User: What is the target?

Reply: It is an EthD domain-containing protein from Nocardia, possibly just one domain of it. The site spans a helical stretch and nearby strand and loop residues.

User: The target sequence is MQFLVFASPIAGKEDEFNEWYTGVHIPDMLKIPAVTAATRIRLRPVGAEEKRPEYLTTYEVDGDIDSLIKEIGVRTRNGDFGPLPDTIDKTSVRMIVGEPA

The starting 75-residue minibinder is GPYSHLPLPEQIEKILDKLDELFDEQQRTGSGKRKAELNRQIDFYYDLFQSVLRKMTPEERNDALLQMMFKMSQN

Folding the sequences together gives this model.
């Protein structure tokens, strides 16, 4: 299955946001055995101007979403994962699961 | 469940508060037996969290997951 996370940086914090996401967050998520791959893309609107940077991170997951959510919570709380930074626009975050059709 | 009389967003808040308390106690205890008991309770409240998420709208689930991630990140 795929775990999809949409997120945008706070204005003026894009470089810090991307450095954290690529250098800290994705490596942390890949510590979870069920997480086999991760990709990030920058999104652009079709037929409109971009108001703010928007990113999609896609995780390939060999397991179920309930187990993944528990793993993220436990590892974040016990310090195995780094803390979430203040560079994330929290109102932009959307999480969704993709399954084979 | 122990919070089923509450609106779903309040159930999430109570579950996450309880998880935070359980993690705090687990960090304080030196007893392996007590740590194992706390792990069982943590597992129970994560299962309860997931059961509440399944009842929520997509927007409510997104908010609850975000609350969980930021709450777990602070301590």
């Amino acid at each position: 299955m795929q775990f999809l996370v949409f997120a945008s940086p706070i204005a003026g914090k894009e470089d810090e946001f991307n450095e954290w996401y690529t250098g800290v967050h994705i490596p942390d998520m890949l510590k979870i055995p069920a997480v086999t791959a991760a990709t990030r893309i920058r999104l652009r609107p079709v037929g409109a101007e971009e108001k703010r940077p928007e990113y999609l991170t896609t995780y390939e997951v060999d397991g179920d979403i309930d187990s993944l959510i528990k793993e993220i919570g436990v590892r974040t709380r016990n310090g195995d994962f780094g803390p979430l930074p203040d560079t994330i626009d929290k109102t932009s975050v959307r999480m969704i699961v993709g399954e084979p059709a | 469940g122990p919070y089923s009389h509450l609106p779903l967003p309040e159930q999430i808040e109570k579950i996450l508060d309880k998880l935070d308390e359980l993690f705090d106690e687990q960090q304080r205890t030196g007893s392996g037996k007590r740590k194992a008991e706390l792990n069982r309770q943590i597992d129970f409240y994560y299962d309860l969290f997931q059961s509440v998420l399944r009842k929520m709208t997509p927007e409510e689930r997104n908010d609850a997951l975000l609350q969980m991630m930021f709450k777990m990140s602070q301590n």

How do they meet?

Reply: Binder helix 1 meets target V74 and R77, helix 2 meets target K70, and helix 3 lies against target I69, I72, L84, K90, V93 and M95. Every structure and outcome here, whether gain, loss or tie, is computed rather than measured.

User: Estimate whether binder mutation M69F improves, impairs or maintains binding.

Reply: It likely improves binding greatly, and becomes the baseline. In helix 3, methionine touches target I72 and M95; phenylalanine keeps both and adds target I69. The rigid ring probably fills this hydrophobic patch more completely.

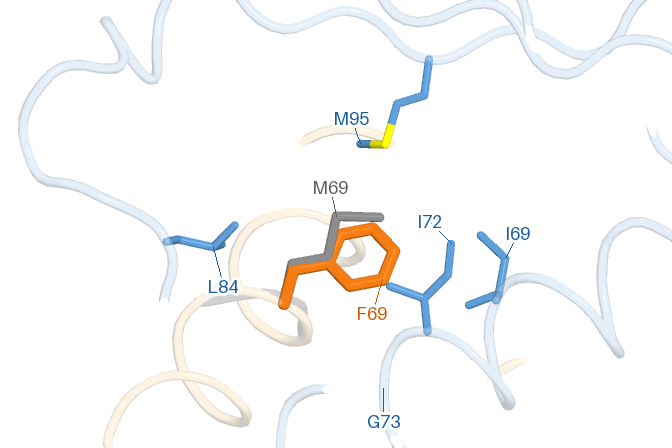
M69F near target I69, I72, L84 and M95, with the old side chain gray, the new one orange and target residues blue. In every panel, a dashed line is a polar contact in that particular model; the description keeps to bonds found in a majority of the models.

User: Does S73G with N75P give better affinity than the baseline?

Reply: No, predicted affinity is far poorer. Binder S73, in helix 3, rests on target L84 and hydrogen-bonds to its backbone, whereas glycine only grazes target T76. Proline in the terminal loop loses asparagine's contact with target R77. Either loss could be responsible.

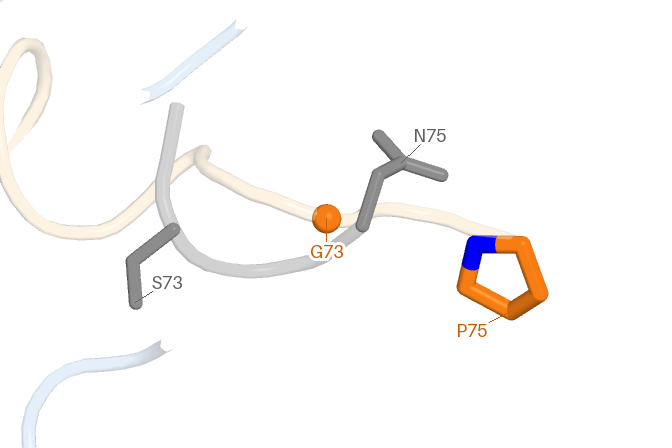
S73G and N75P, with the old binder overlaid on the new pose and no target residue near enough to draw.

User: Claim: the design with Q50M and S73E beats the baseline. Agree or disagree?

Reply: Disagree; it is predicted to bind worse. Methionine in helix 2 gives up glutamine's hydrogen bond to the target D66 backbone, though it still touches D66 and reaches target I69. Glutamate loses serine's hold on target L84. The pose also shifts, making blame hard to assign.

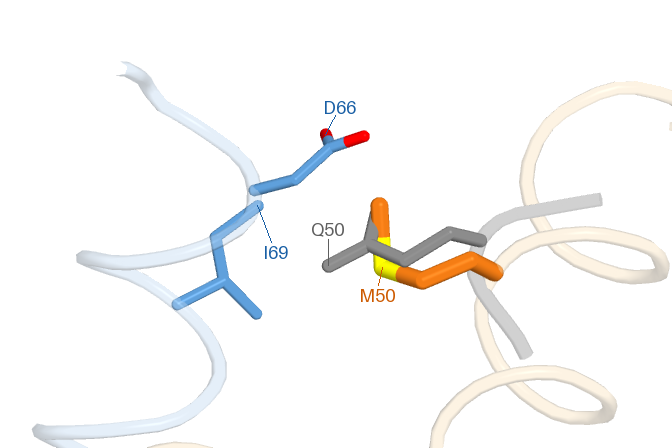
Q50M beside target D66 and I69.

User: What does D24S do to binding?

Reply: It likely maintains it, and the baseline stays. This helix 1 residue trades a salt bridge with target R77 for a hydrogen bond, which apparently serves about as well.

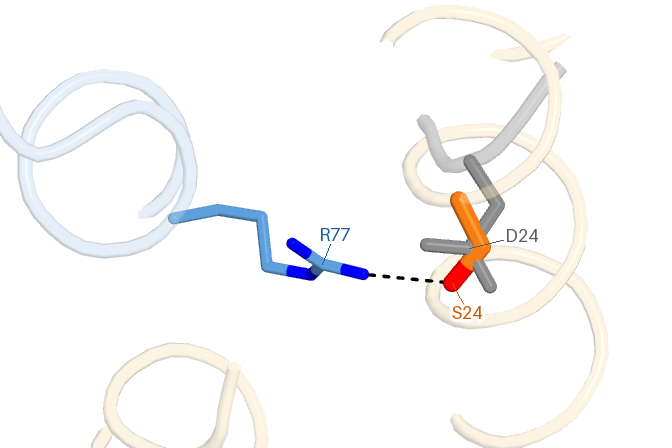
D24S beside target R77.

User: Does Q50K raise affinity?

Reply: No, computed affinity falls sharply. Lysine replaces the backbone hydrogen bond to target D66 with a salt bridge, but the pose moves and binder R54 loses its own bridge to D66. The two positive side chains may compete for one partner.

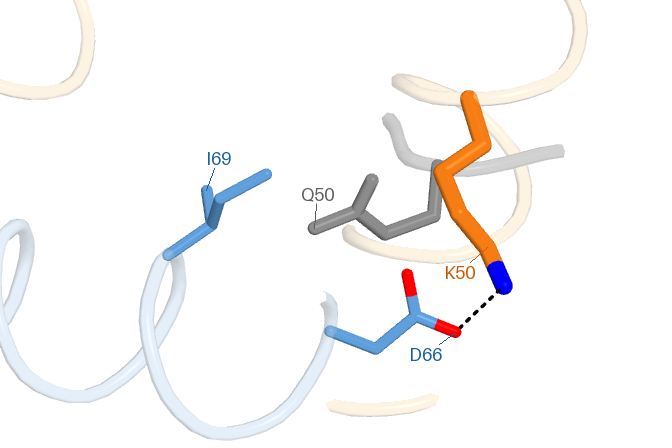
Q50K beside target D66 and I69.

User: Claim: F69D makes a better binder. Agree?

Reply: Disagree; it is modelled as far worse. Aspartate leaves target I69, I72 and M95 and touches L84 instead. A short, charged side chain is probably costly among these hydrophobic residues.

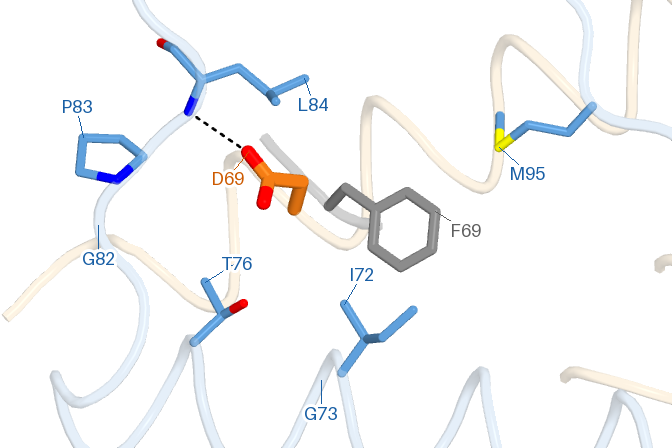
F69D near target I72, L84 and M95.

User: Estimate the effect of F23M.

Reply: It likely impairs binding. In helix 1, phenylalanine lies against target V74 and R77, while methionine keeps only R77. The broad ring seems better able to cover both.

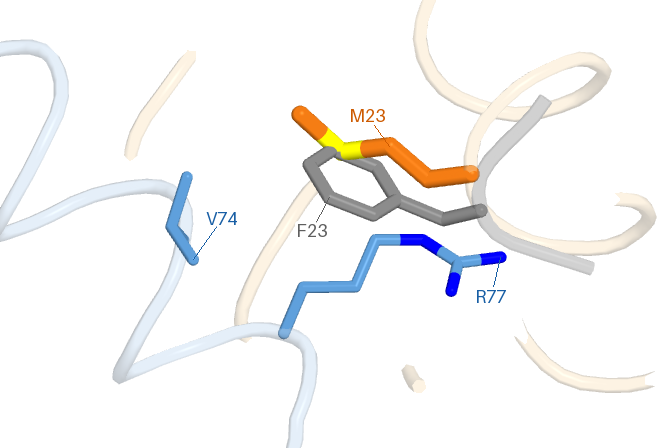
F23M beside target V74 and R77.

User: Is affinity better with F69Y?

Reply: No, it is predicted to be much poorer. Tyrosine contacts target H25, T76 and L84 in place of I69, I72 and M95. The added hydroxyl may be unwelcome in the hydrophobic patch, diverting the ring.

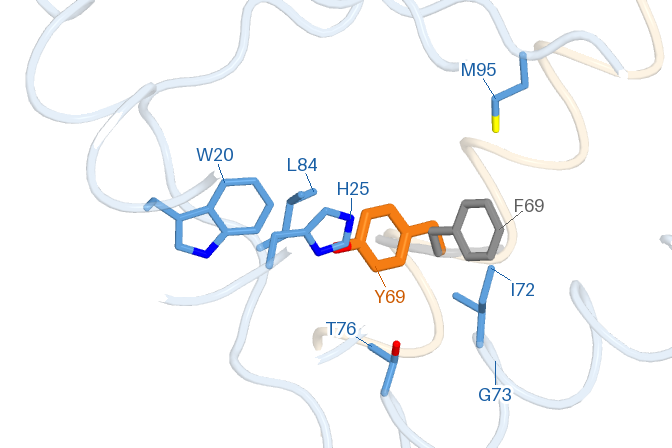
F69Y among target H25, I72, T76, L84 and M95.

User: Claim: F23D with D43W outdoes the baseline. Agree?

Reply: Disagree; expected binding is weaker. Aspartate at binder position 23 keeps target R77 but loses V74. Tryptophan in helix 2 hardly reaches target K70, where aspartate makes a salt bridge. Binder Y46 gains backbone hydrogen bonds, apparently without making up the difference.

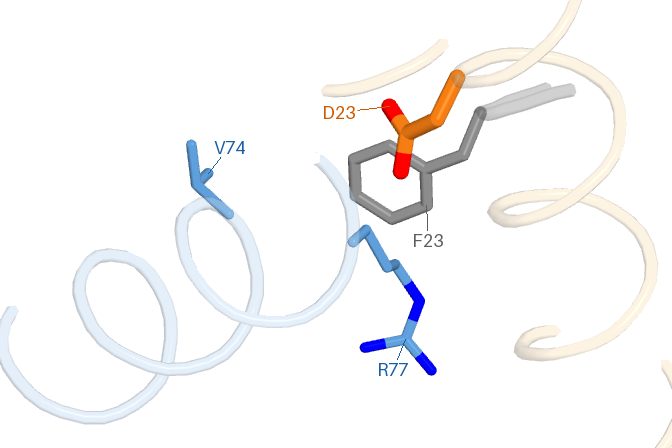
F23D beside target V74 and R77.

User: Does M72Y improve, impair or maintain binding?

Reply: It likely impairs it. Methionine in helix 3 fits against target G73, T76 and R77, and tyrosine loses T76. A flexible chain may follow this surface better than a flat ring.

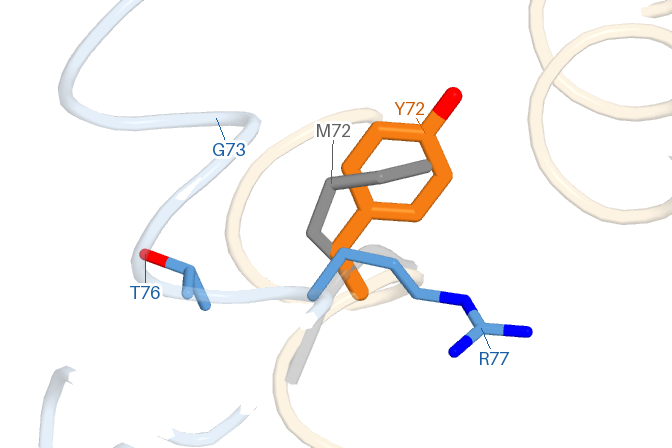
M72Y beside target G73, T76 and R77.

User: Does N62Y give higher affinity?

Reply: No, modelled affinity is far lower. Asparagine in helix 3 hydrogen-bonds to the backbone of target V93 and M95. Tyrosine bonds to V93 and R94 and lies against all three. However, binder F69 loses target I69 and binder S73 loses its hydrogen bond, suggesting that the bulk unseats the rest of the helix.

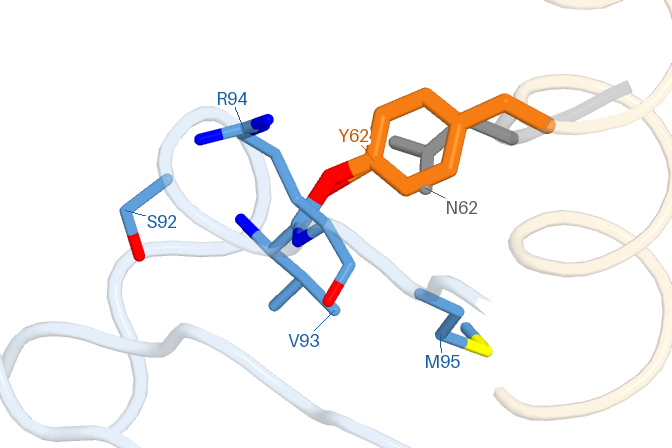
N62Y beside target V93, R94 and M95.

User: Claim: the F69W design binds better. Agree?

Reply: Disagree; the prediction is weaker binding. Tryptophan abandons target I69, I72 and M95 for W20, H25 and L84. It is probably too large to sit where phenylalanine does.

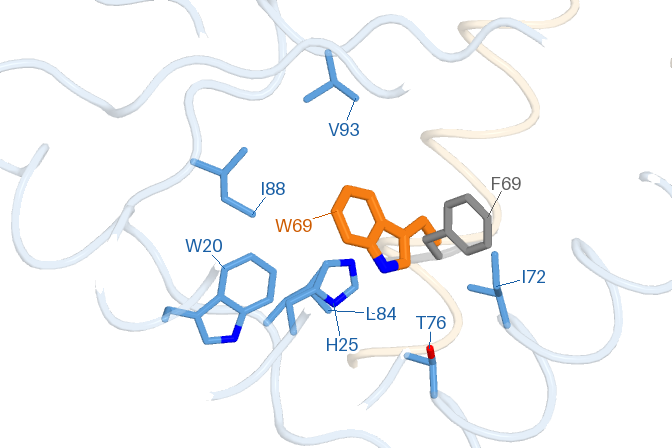
F69W among target W20, H25, I72 and L84.

User: How about N75Y?

Reply: It likely impairs binding. The binder's terminal asparagine rests against target R77, whereas tyrosine finds no lasting partner, so its extra surface seems wasted.

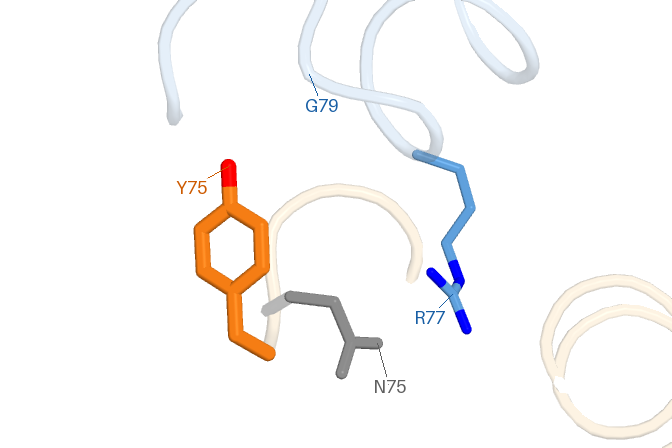
N75Y near target R77 and G79.

User: Does Q50F with M68Y give better affinity?

Reply: Yes, predicted affinity is better, and this design becomes the baseline. Phenylalanine trades glutamine's hydrogen bond for packing against target D66 and I69. In helix 3, methionine touches only target G73; tyrosine also lies against target I69 and hydrogen-bonds to the backbone of I69 and K70. Both plausibly cover the target helix better, but neither is tested alone.

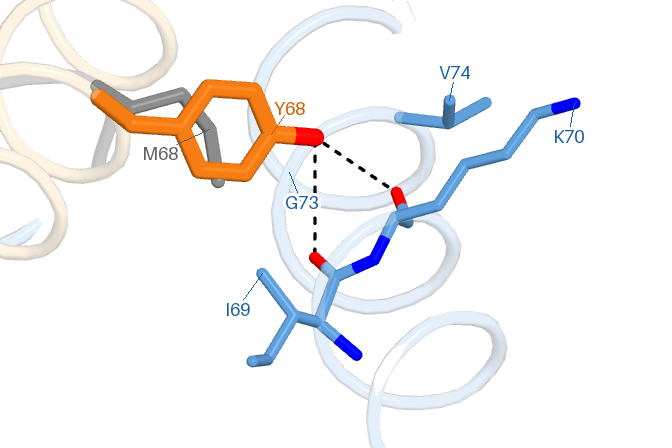
M68Y beside target I69, K70, G73 and V74.

User: Claim: D20E improves on this baseline. Agree?

Reply: Disagree; they are predicted to be about equal, so the baseline stays. Aspartate in helix 1 makes a salt bridge and a backbone hydrogen bond with target R77, while glutamate only brushes it. Other binder residues around R77 may cushion the loss.

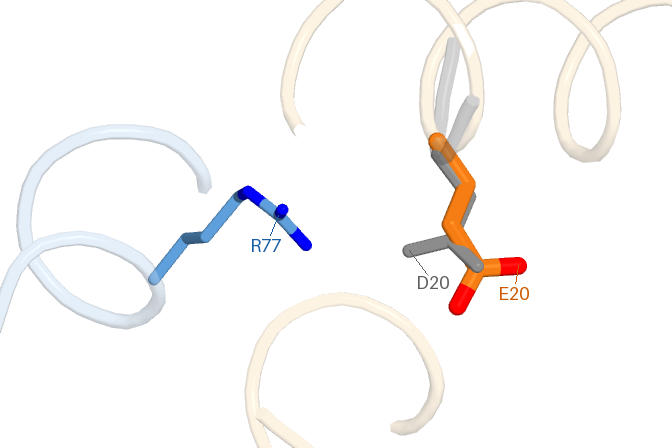
D20E beside target R77.

User: Estimate the effect of L65H with F69A.

Reply: They likely impair binding. Histidine in helix 3 keeps leucine's contacts with target I69 and M95, but alanine loses those of the phenylalanine ring and just skims target L84. The emptied patch is a plausible cause, though histidine's polarity may contribute.

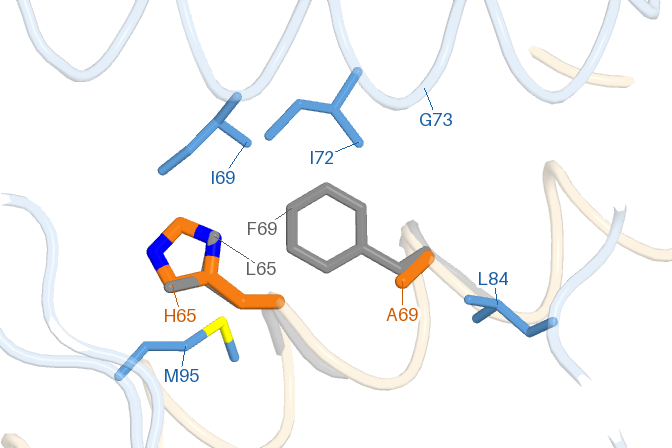
F69A and L65H near target I69, I72, L84 and M95.

User: Does D43L increase affinity?

Reply: No, computed affinity is about equal, and the mutation is not kept. Leucine loses the salt bridge and scarcely meets target K70, suggesting that this charge pair adds little.

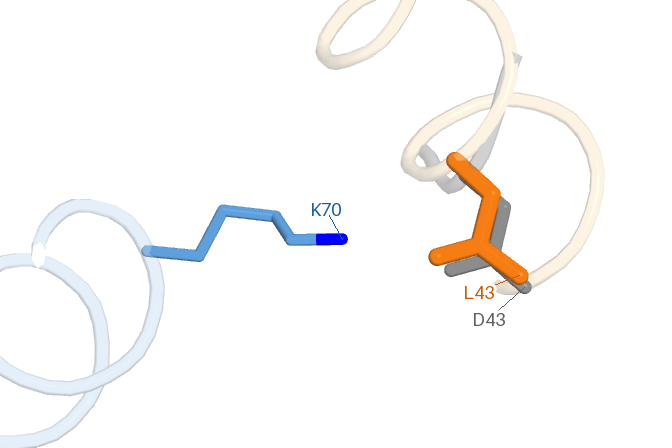
D43L beside target K70.

User: Claim: F23L with L66F makes a better binder. Agree?

Reply: Disagree; it is expected to bind worse. Leucine at binder position 23 keeps target R77 but loses V74. In helix 3, phenylalanine at position 66 contacts target K90 instead of V93 and M95. Both give up hydrophobic contacts, so either could account for the decline.

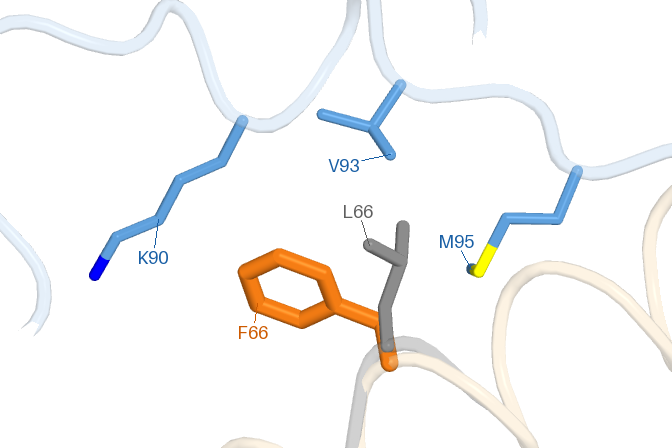
L66F near target K90, V93 and M95.

User: Which design is best overall?

Reply: The one carrying M69F, Q50F and M68Y, which is predicted to bind far better than the start, with a confidently modelled interface.

Its sequence is GPYSHLPLPEQIEKILDKLDELFDEQQRTGSGKRKAELNRQIDFYYDLFFSVLRKMTPEERNDALLQYFFKMSQN

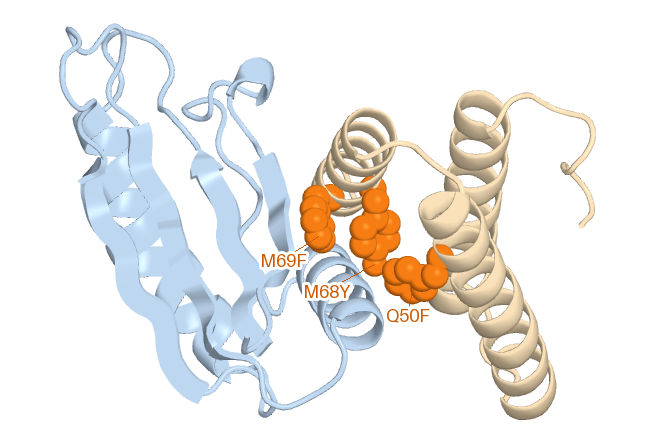
The final complex, with the target pale blue, the binder pale orange and the side chains that differ from the start as orange spheres.

User: What does this target want from a binder?

Reply: The predictions favor well-fitted hydrophobic packing, above all phenylalanine at binder position 69 against target I69, I72 and M95, with binder L65 and L66 alongside. They also favor binder F23 across target V74 and R77, flexible binder M72 against the target helix, and the binder pair F50 and Y68 around target I69.

Small polar side chains appear to suit binder positions 62 and 73, which hydrogen-bond to the target backbone, and position 75 beside target R77. The salt bridges from binder D20, D24 and D43 each seem individually dispensable.

The predictions argue against a charged, hydroxyl-bearing or larger side chain at binder position 69, lysine at 50, tyrosine at 62, 72 or 75, and replacements at 23 that lose target V74.